# Antibody substitutions against a nuclear transport factor 2 family protein

Target, a nuclear transport factor 2 family protein from Acidobacteriota: MSESDNTKVVESIFANFGRGDVPGVLAALAEDVEWLIPGPSIIPYAGLRRGHEEVAQFFMALGGAVEFEQFEPREFVAQGDTIIVLGFERGRVRATEKVFDNPWAMRFQLRRRRVVSFRSYEDTAAVAAAFSPQ

Starting antibody Fv: VH: EVQLVESGGVLVKPGGSLKLSCAASGFTLRKYQMSWVRQTPEKRLEWVATIDNYNGDEYYTDDVKGRFTVSRDNARNNLFLQMSHLRSEDTGIYYCSRDWLFVGLEFWGRGTTLTVSS VL: DIQMTQSPTSLSVSVGETVTITCRISENIYYGLAWYQQKEGKSPQLLVYAASKLADGVPSRFSGSGSGTQYSLKINSLQSEDFGNYYCQHNLGPVYTFGGGTKVEIK

The site spans two helical stretches, around F14–L26 and H52–A65, strand residues between V66 and P73, and the loop residue R94. Heavy- and light-chain residues carry H: and L:, target residues are unprefixed, and numbering is sequential along each chain. All structures and binding changes are computational predictions, not observations. Each variant is compared with its parent, the best design so far.

## H:Y32F and H:L101F

H:Y32 in CDR-H1 rests against E67, and H:L101 in CDR-H3 against G20. The variant scores far below the parent. No reliable pose emerges, leaving the lost hydroxyl and the bulkier ring both under suspicion.

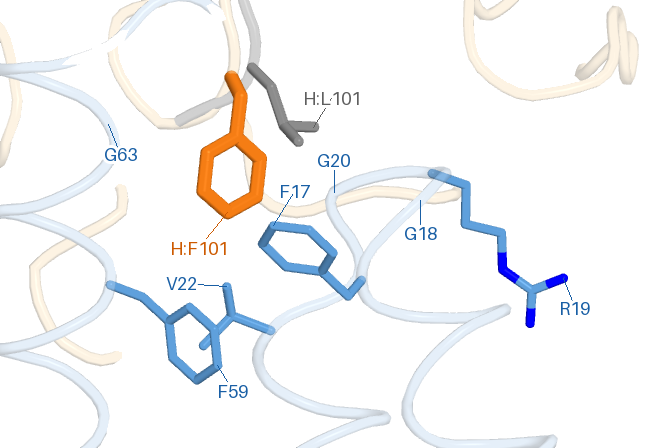
H:L101F near G18, R19 and G20, with the old side chain gray, the new one orange and target residues blue. These views use one predicted model apiece and draw its polar contacts as dashes; the text goes by what most predictions agree on, which may be fewer bonds.

## H:D52E, H:W100F and L:Y31L

H:D52 grazes G18 and R19. H:W100 hydrogen-bonds to the G63 backbone and contacts V66, E67 and R94, while L:Y31 hydrogen-bonds to E53 and touches Q57. A weaker binder is expected. H:E52 remains marginal, H:F100 loses G63 and V66, and L:L31 keeps only Q57. Removing the hydrogen-bonding groups plausibly explains the decline.

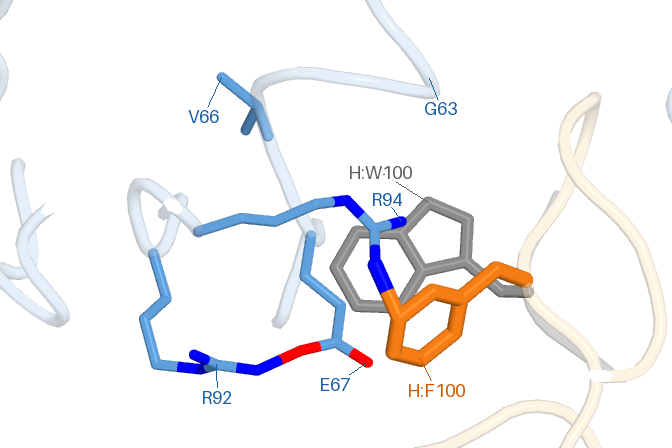
H:W100F with G63, V66, E67 and R94.

## H:K31N, H:W100R and L:L92F

H:K31 forms a salt bridge with E69, H:W100 bonds to G63, and L:L92 in CDR-L3 meets V22 and M60. This variant scores above the parent and replaces it. H:N31 touches E69 without the bridge, and L:F92 retains V22. H:R100 bonds to the backbones of both G63 and G64, while L:D56 gains a salt bridge with R94. Arginine may suit the exposed carbonyls at this helix end despite nearby R94, although no substitution is isolated.

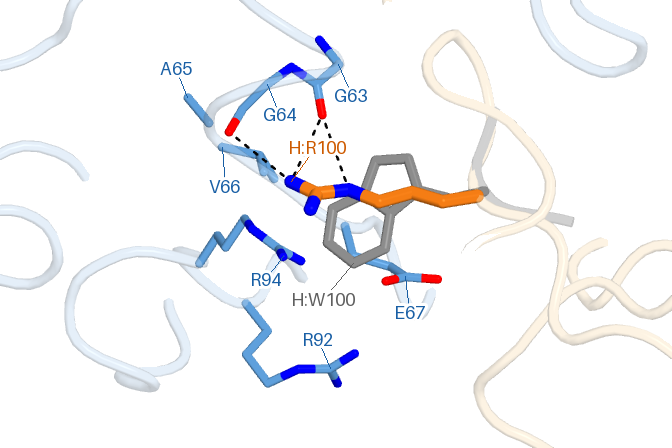
H:W100R with G63, G64, E67 and R94.

## H:N53T, H:V103G and L:D56A

H:N53 bonds to the F68 backbone, H:V103 lies against G63, and L:D56 pairs with R94. The result is expected to be a much weaker binder. Its placement is uncertain, but shortening all three side chains may remove too much support.

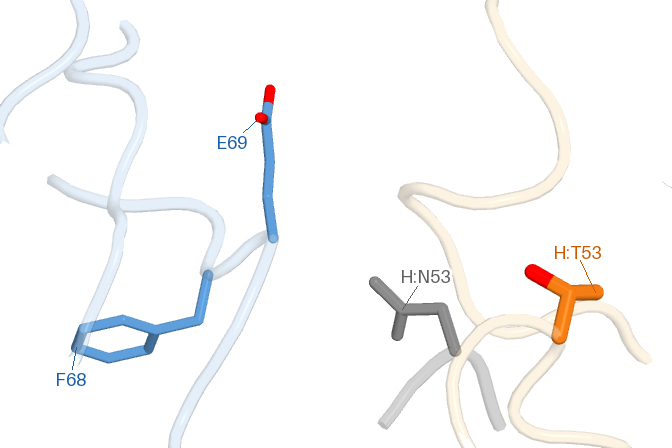
H:N53T beside F68 and E69, overlaid on the parent's pose.

## H:R100N, H:E106W and L:A50W

H:R100 engages the helix end, H:E106 pairs with R94, and L:A50 touches M60. Together the substitutions score far below the parent. H:N100 bonds to E67 instead, H:W106 only brushes R94, and L:D56 also loses its bridge. L:W50 adds contact with F59, apparently too little to offset these polar losses.

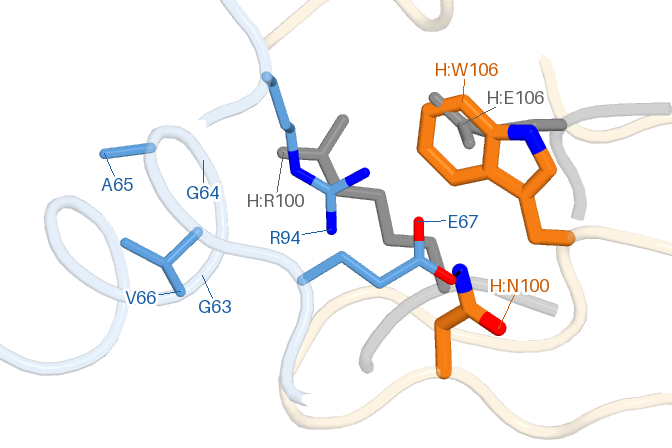
H:R100N and H:E106W with G63, G64, E67 and R94.

## H:N31K, H:N55G and H:R100W

Two starting residues return, replacing H:N31 against E69 and H:R100 at the helix end; H:N55 has no stable contact. Predicted binding is much weaker. The E69 salt bridge reappears, but H:W100 bonds to neither G63 nor G64. This suggests that those bonds matter more, though glycine may also loosen CDR-H2.

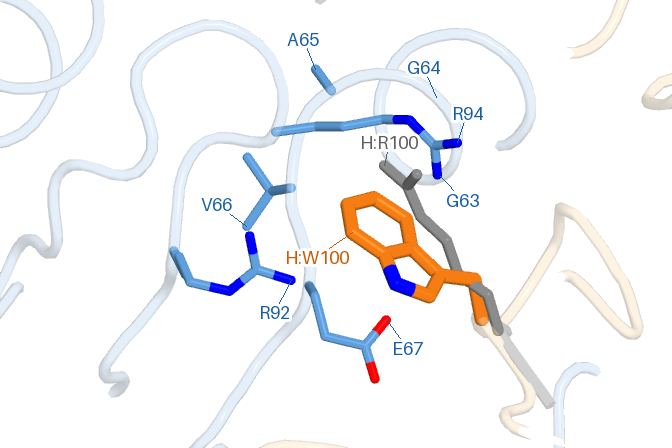
H:R100W with G63, G64, V66, E67 and R94.

## H:L101F, L:Y31F and L:F92E

H:L101 covers G20, L:Y31 bonds to E53 and touches M60, and L:F92 meets V22. The variant falls far below the parent in score, without a dependable pose. H:L101F has now twice accompanied this result, hinting at crowding, but the lost hydroxyl and a charge beside V22 could also be responsible.

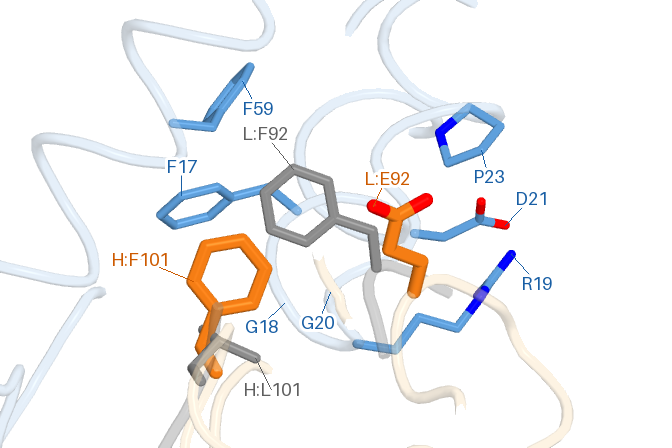
H:L101F and L:F92E near F17, G20, D21 and P23.

## H:N31Y and L:F92Y

H:N31 contacts E69 and L:F92 contacts V22. With tyrosine at both positions, a much weaker binder is expected. Both contacts persist and L:Y92 adds P23. Elsewhere, H:R98 and H:R100 gain salt bridges with E67, while H:Y32 leaves R92 and L:Y31 leaves M60. These shifts do not clearly explain so large a drop.

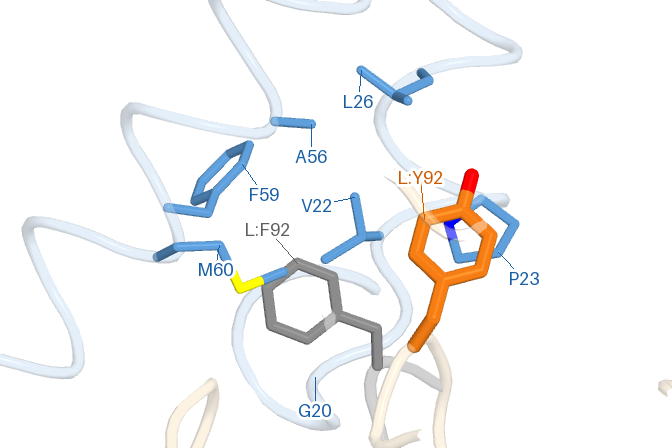
L:F92Y with V22, P23 and M60.

## H:T28I, L:A55E and L:Y96Q

Neither H:T28 nor L:A55 holds a lasting contact, and L:Y96 just brushes R19. Scoring above the parent, this variant takes its place. H:I28 and L:Q96 make no persistent contact, but L:E55 in CDR-L2 forms a salt bridge with R94, and H:Y32 gains a hydrogen bond to E67. Added charge complementarity at R94 is a plausible contributor.

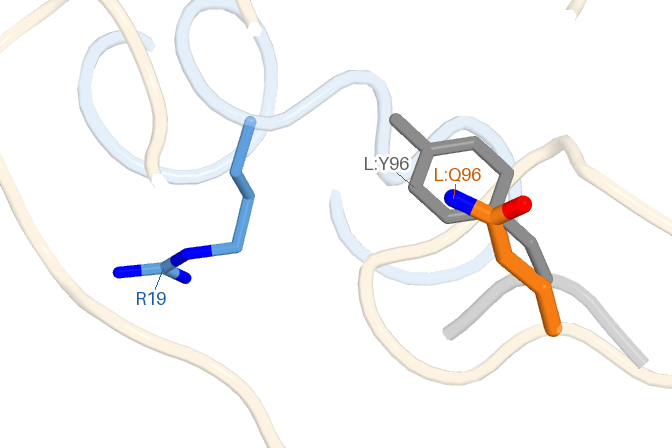
L:Y96Q beside R19.

## H:L101N, L:Y49H and L:E55D

H:L101 lies against R19 and G20, framework residue L:Y49 against G64, and L:E55 pairs with R94. The variant is expected to be a weaker binder. L:D55 keeps the bridge and H:N101 gains a bond to the G18 backbone, but R19 packing disappears and L:H49 scarcely reaches G64. Poorer packing may outweigh the new bond.

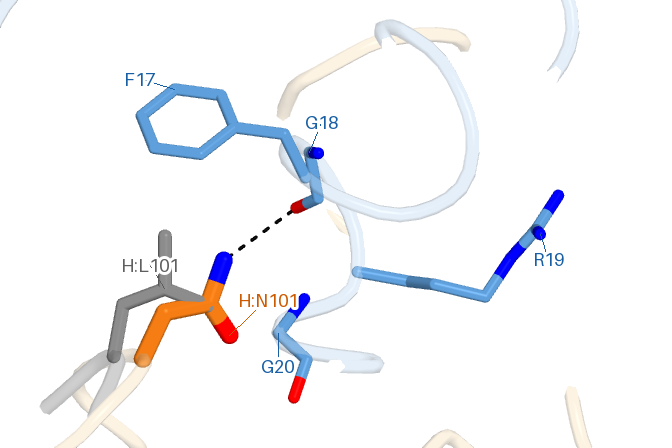
H:L101N with G18, R19 and G20.

## H:Y32H and H:N55R

H:Y32 hydrogen-bonds to E67 and R92, while H:N55 has no regular partner. The pair scores above the parent and is carried forward. H:H32 keeps the E67 bond, and H:R55 makes no stable contact. H:N53 regains an F68 backbone bond lost with the previous accepted variant, and H:R98 bridges to E67, so the benefit may be indirect.

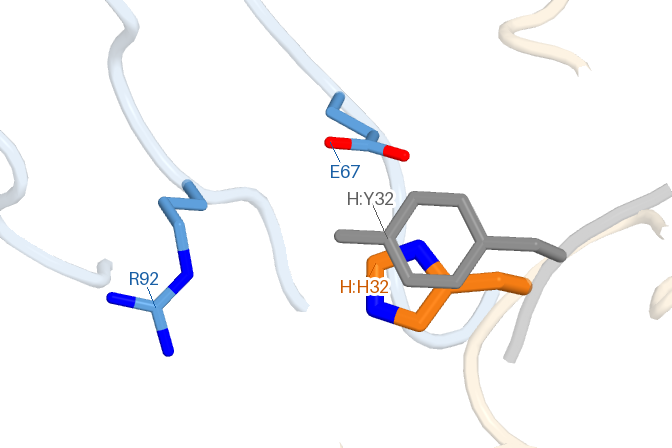
H:Y32H with E67 and R92.

## H:Y54M, H:L101A and L:Y31F

H:Y54 in CDR-H2 nestles against F14, G18, F71 and P73; H:L101 covers G20, and L:Y31 bonds to E53. The combination scores far below the parent. The antibody shifts, H:M54 and H:A101 make only glancing contact, and L:F31 cannot hydrogen-bond to E53. H:R100 also releases the G63 backbone. Lost packing probably helps unseat the interface.

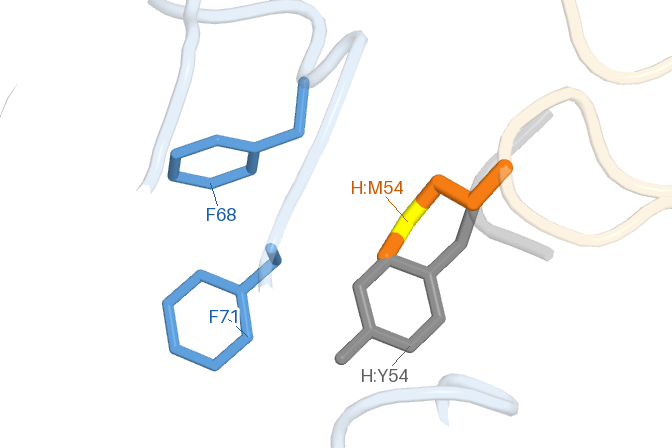
H:Y54M near F68 and F71, with the parent overlaid on the variant's pose.

## H:N31R, H:H32Y and H:Q33A

In CDR-H1, H:N31 touches E69, H:H32 bonds to E67, and H:Q33 grazes G18. The expectation is a much weaker binder. H:Y32 retains the bond, H:A33 loses contact, and H:R31 bridges to E69 but approaches R92. Repulsion may contribute, though the contacts hardly account for the size of the loss.

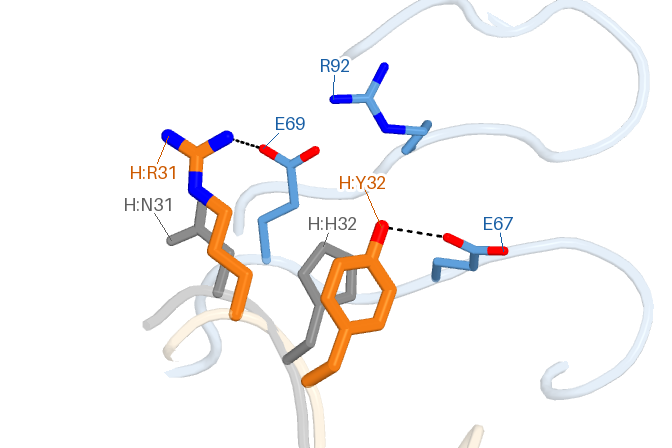
H:N31R and H:H32Y with E67, E69 and R92.

## H:D52R, H:F102L and L:Y30K

H:D52 skims G18, H:F102 sits among F17, G20, V22, F59 and G63, and L:Y30 rests on L26 and A56. This variant scores far below the parent. With no trustworthy pose, the cause is uncertain, but it removes aromatic rings from nonpolar surfaces and puts positive charge near R19.

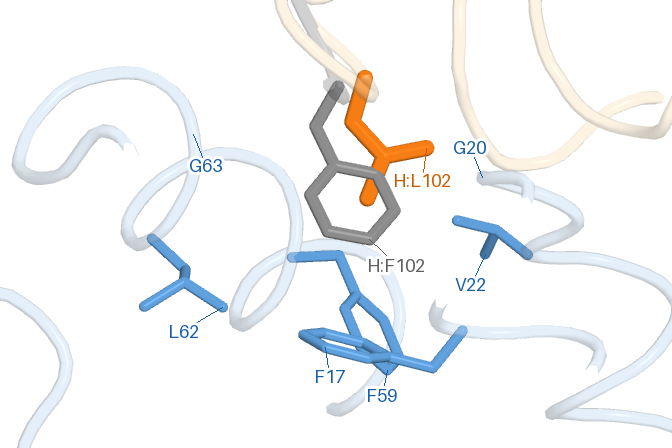
H:F102L among F17, V22 and F59, overlaid on the parent's pose.

## The resulting design

The best design carries H:T28I, H:K31N, H:Y32H, H:N55R, H:W100R, L:A55E, L:L92F and L:Y96Q. It is expected to be a much stronger binder than the start, and its interface is modelled with confidence.

Final sequence: VH: EVQLVESGGVLVKPGGSLKLSCAASGFILRNHQMSWVRQTPEKRLEWVATIDNYRGDEYYTDDVKGRFTVSRDNARNNLFLQMSHLRSEDTGIYYCSRDRLFVGLEFWGRGTTLTVSS VL: DIQMTQSPTSLSVSVGETVTITCRISENIYYGLAWYQQKEGKSPQLLVYAASKLEDGVPSRFSGSGSGTQYSLKINSLQSEDFGNYYCQHNFGPVQTFGGGTKVEIK

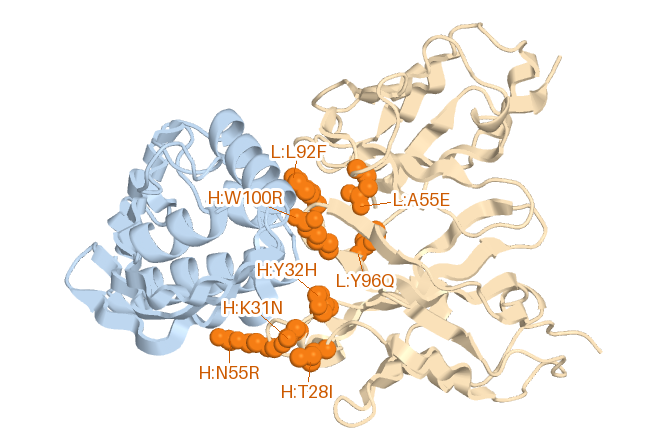
The final complex, with the target pale blue, the antibody pale orange and substituted side chains as orange spheres.

## What the predictions favor

Although substitutions were only tested in groups, the predictions favor aromatic packing bordered by polar contacts. Phenylalanine at H:102 fills the space between the helices, tyrosine at H:54 covers F14 and F71, and leucine at H:101 fits over G20. Tyrosine at L:30 and phenylalanine at L:92 cover L26 and V22.

Around these, the preferred partners are arginine at H:100 for the G63 and G64 backbones, tyrosine at L:31 for E53, and asparagine at H:53 for the F68 backbone. E67 is met by H:H32 and H:R98, and R94 by acidic residues at H:106, L:55 and L:56.

The predictions argue against replacing H:L101, removing the L:Y31 hydroxyl, or trading away the helix-end bonds and R94 salt bridges. They also disfavor enlarging H:N31, even when doing so adds a salt bridge with E69.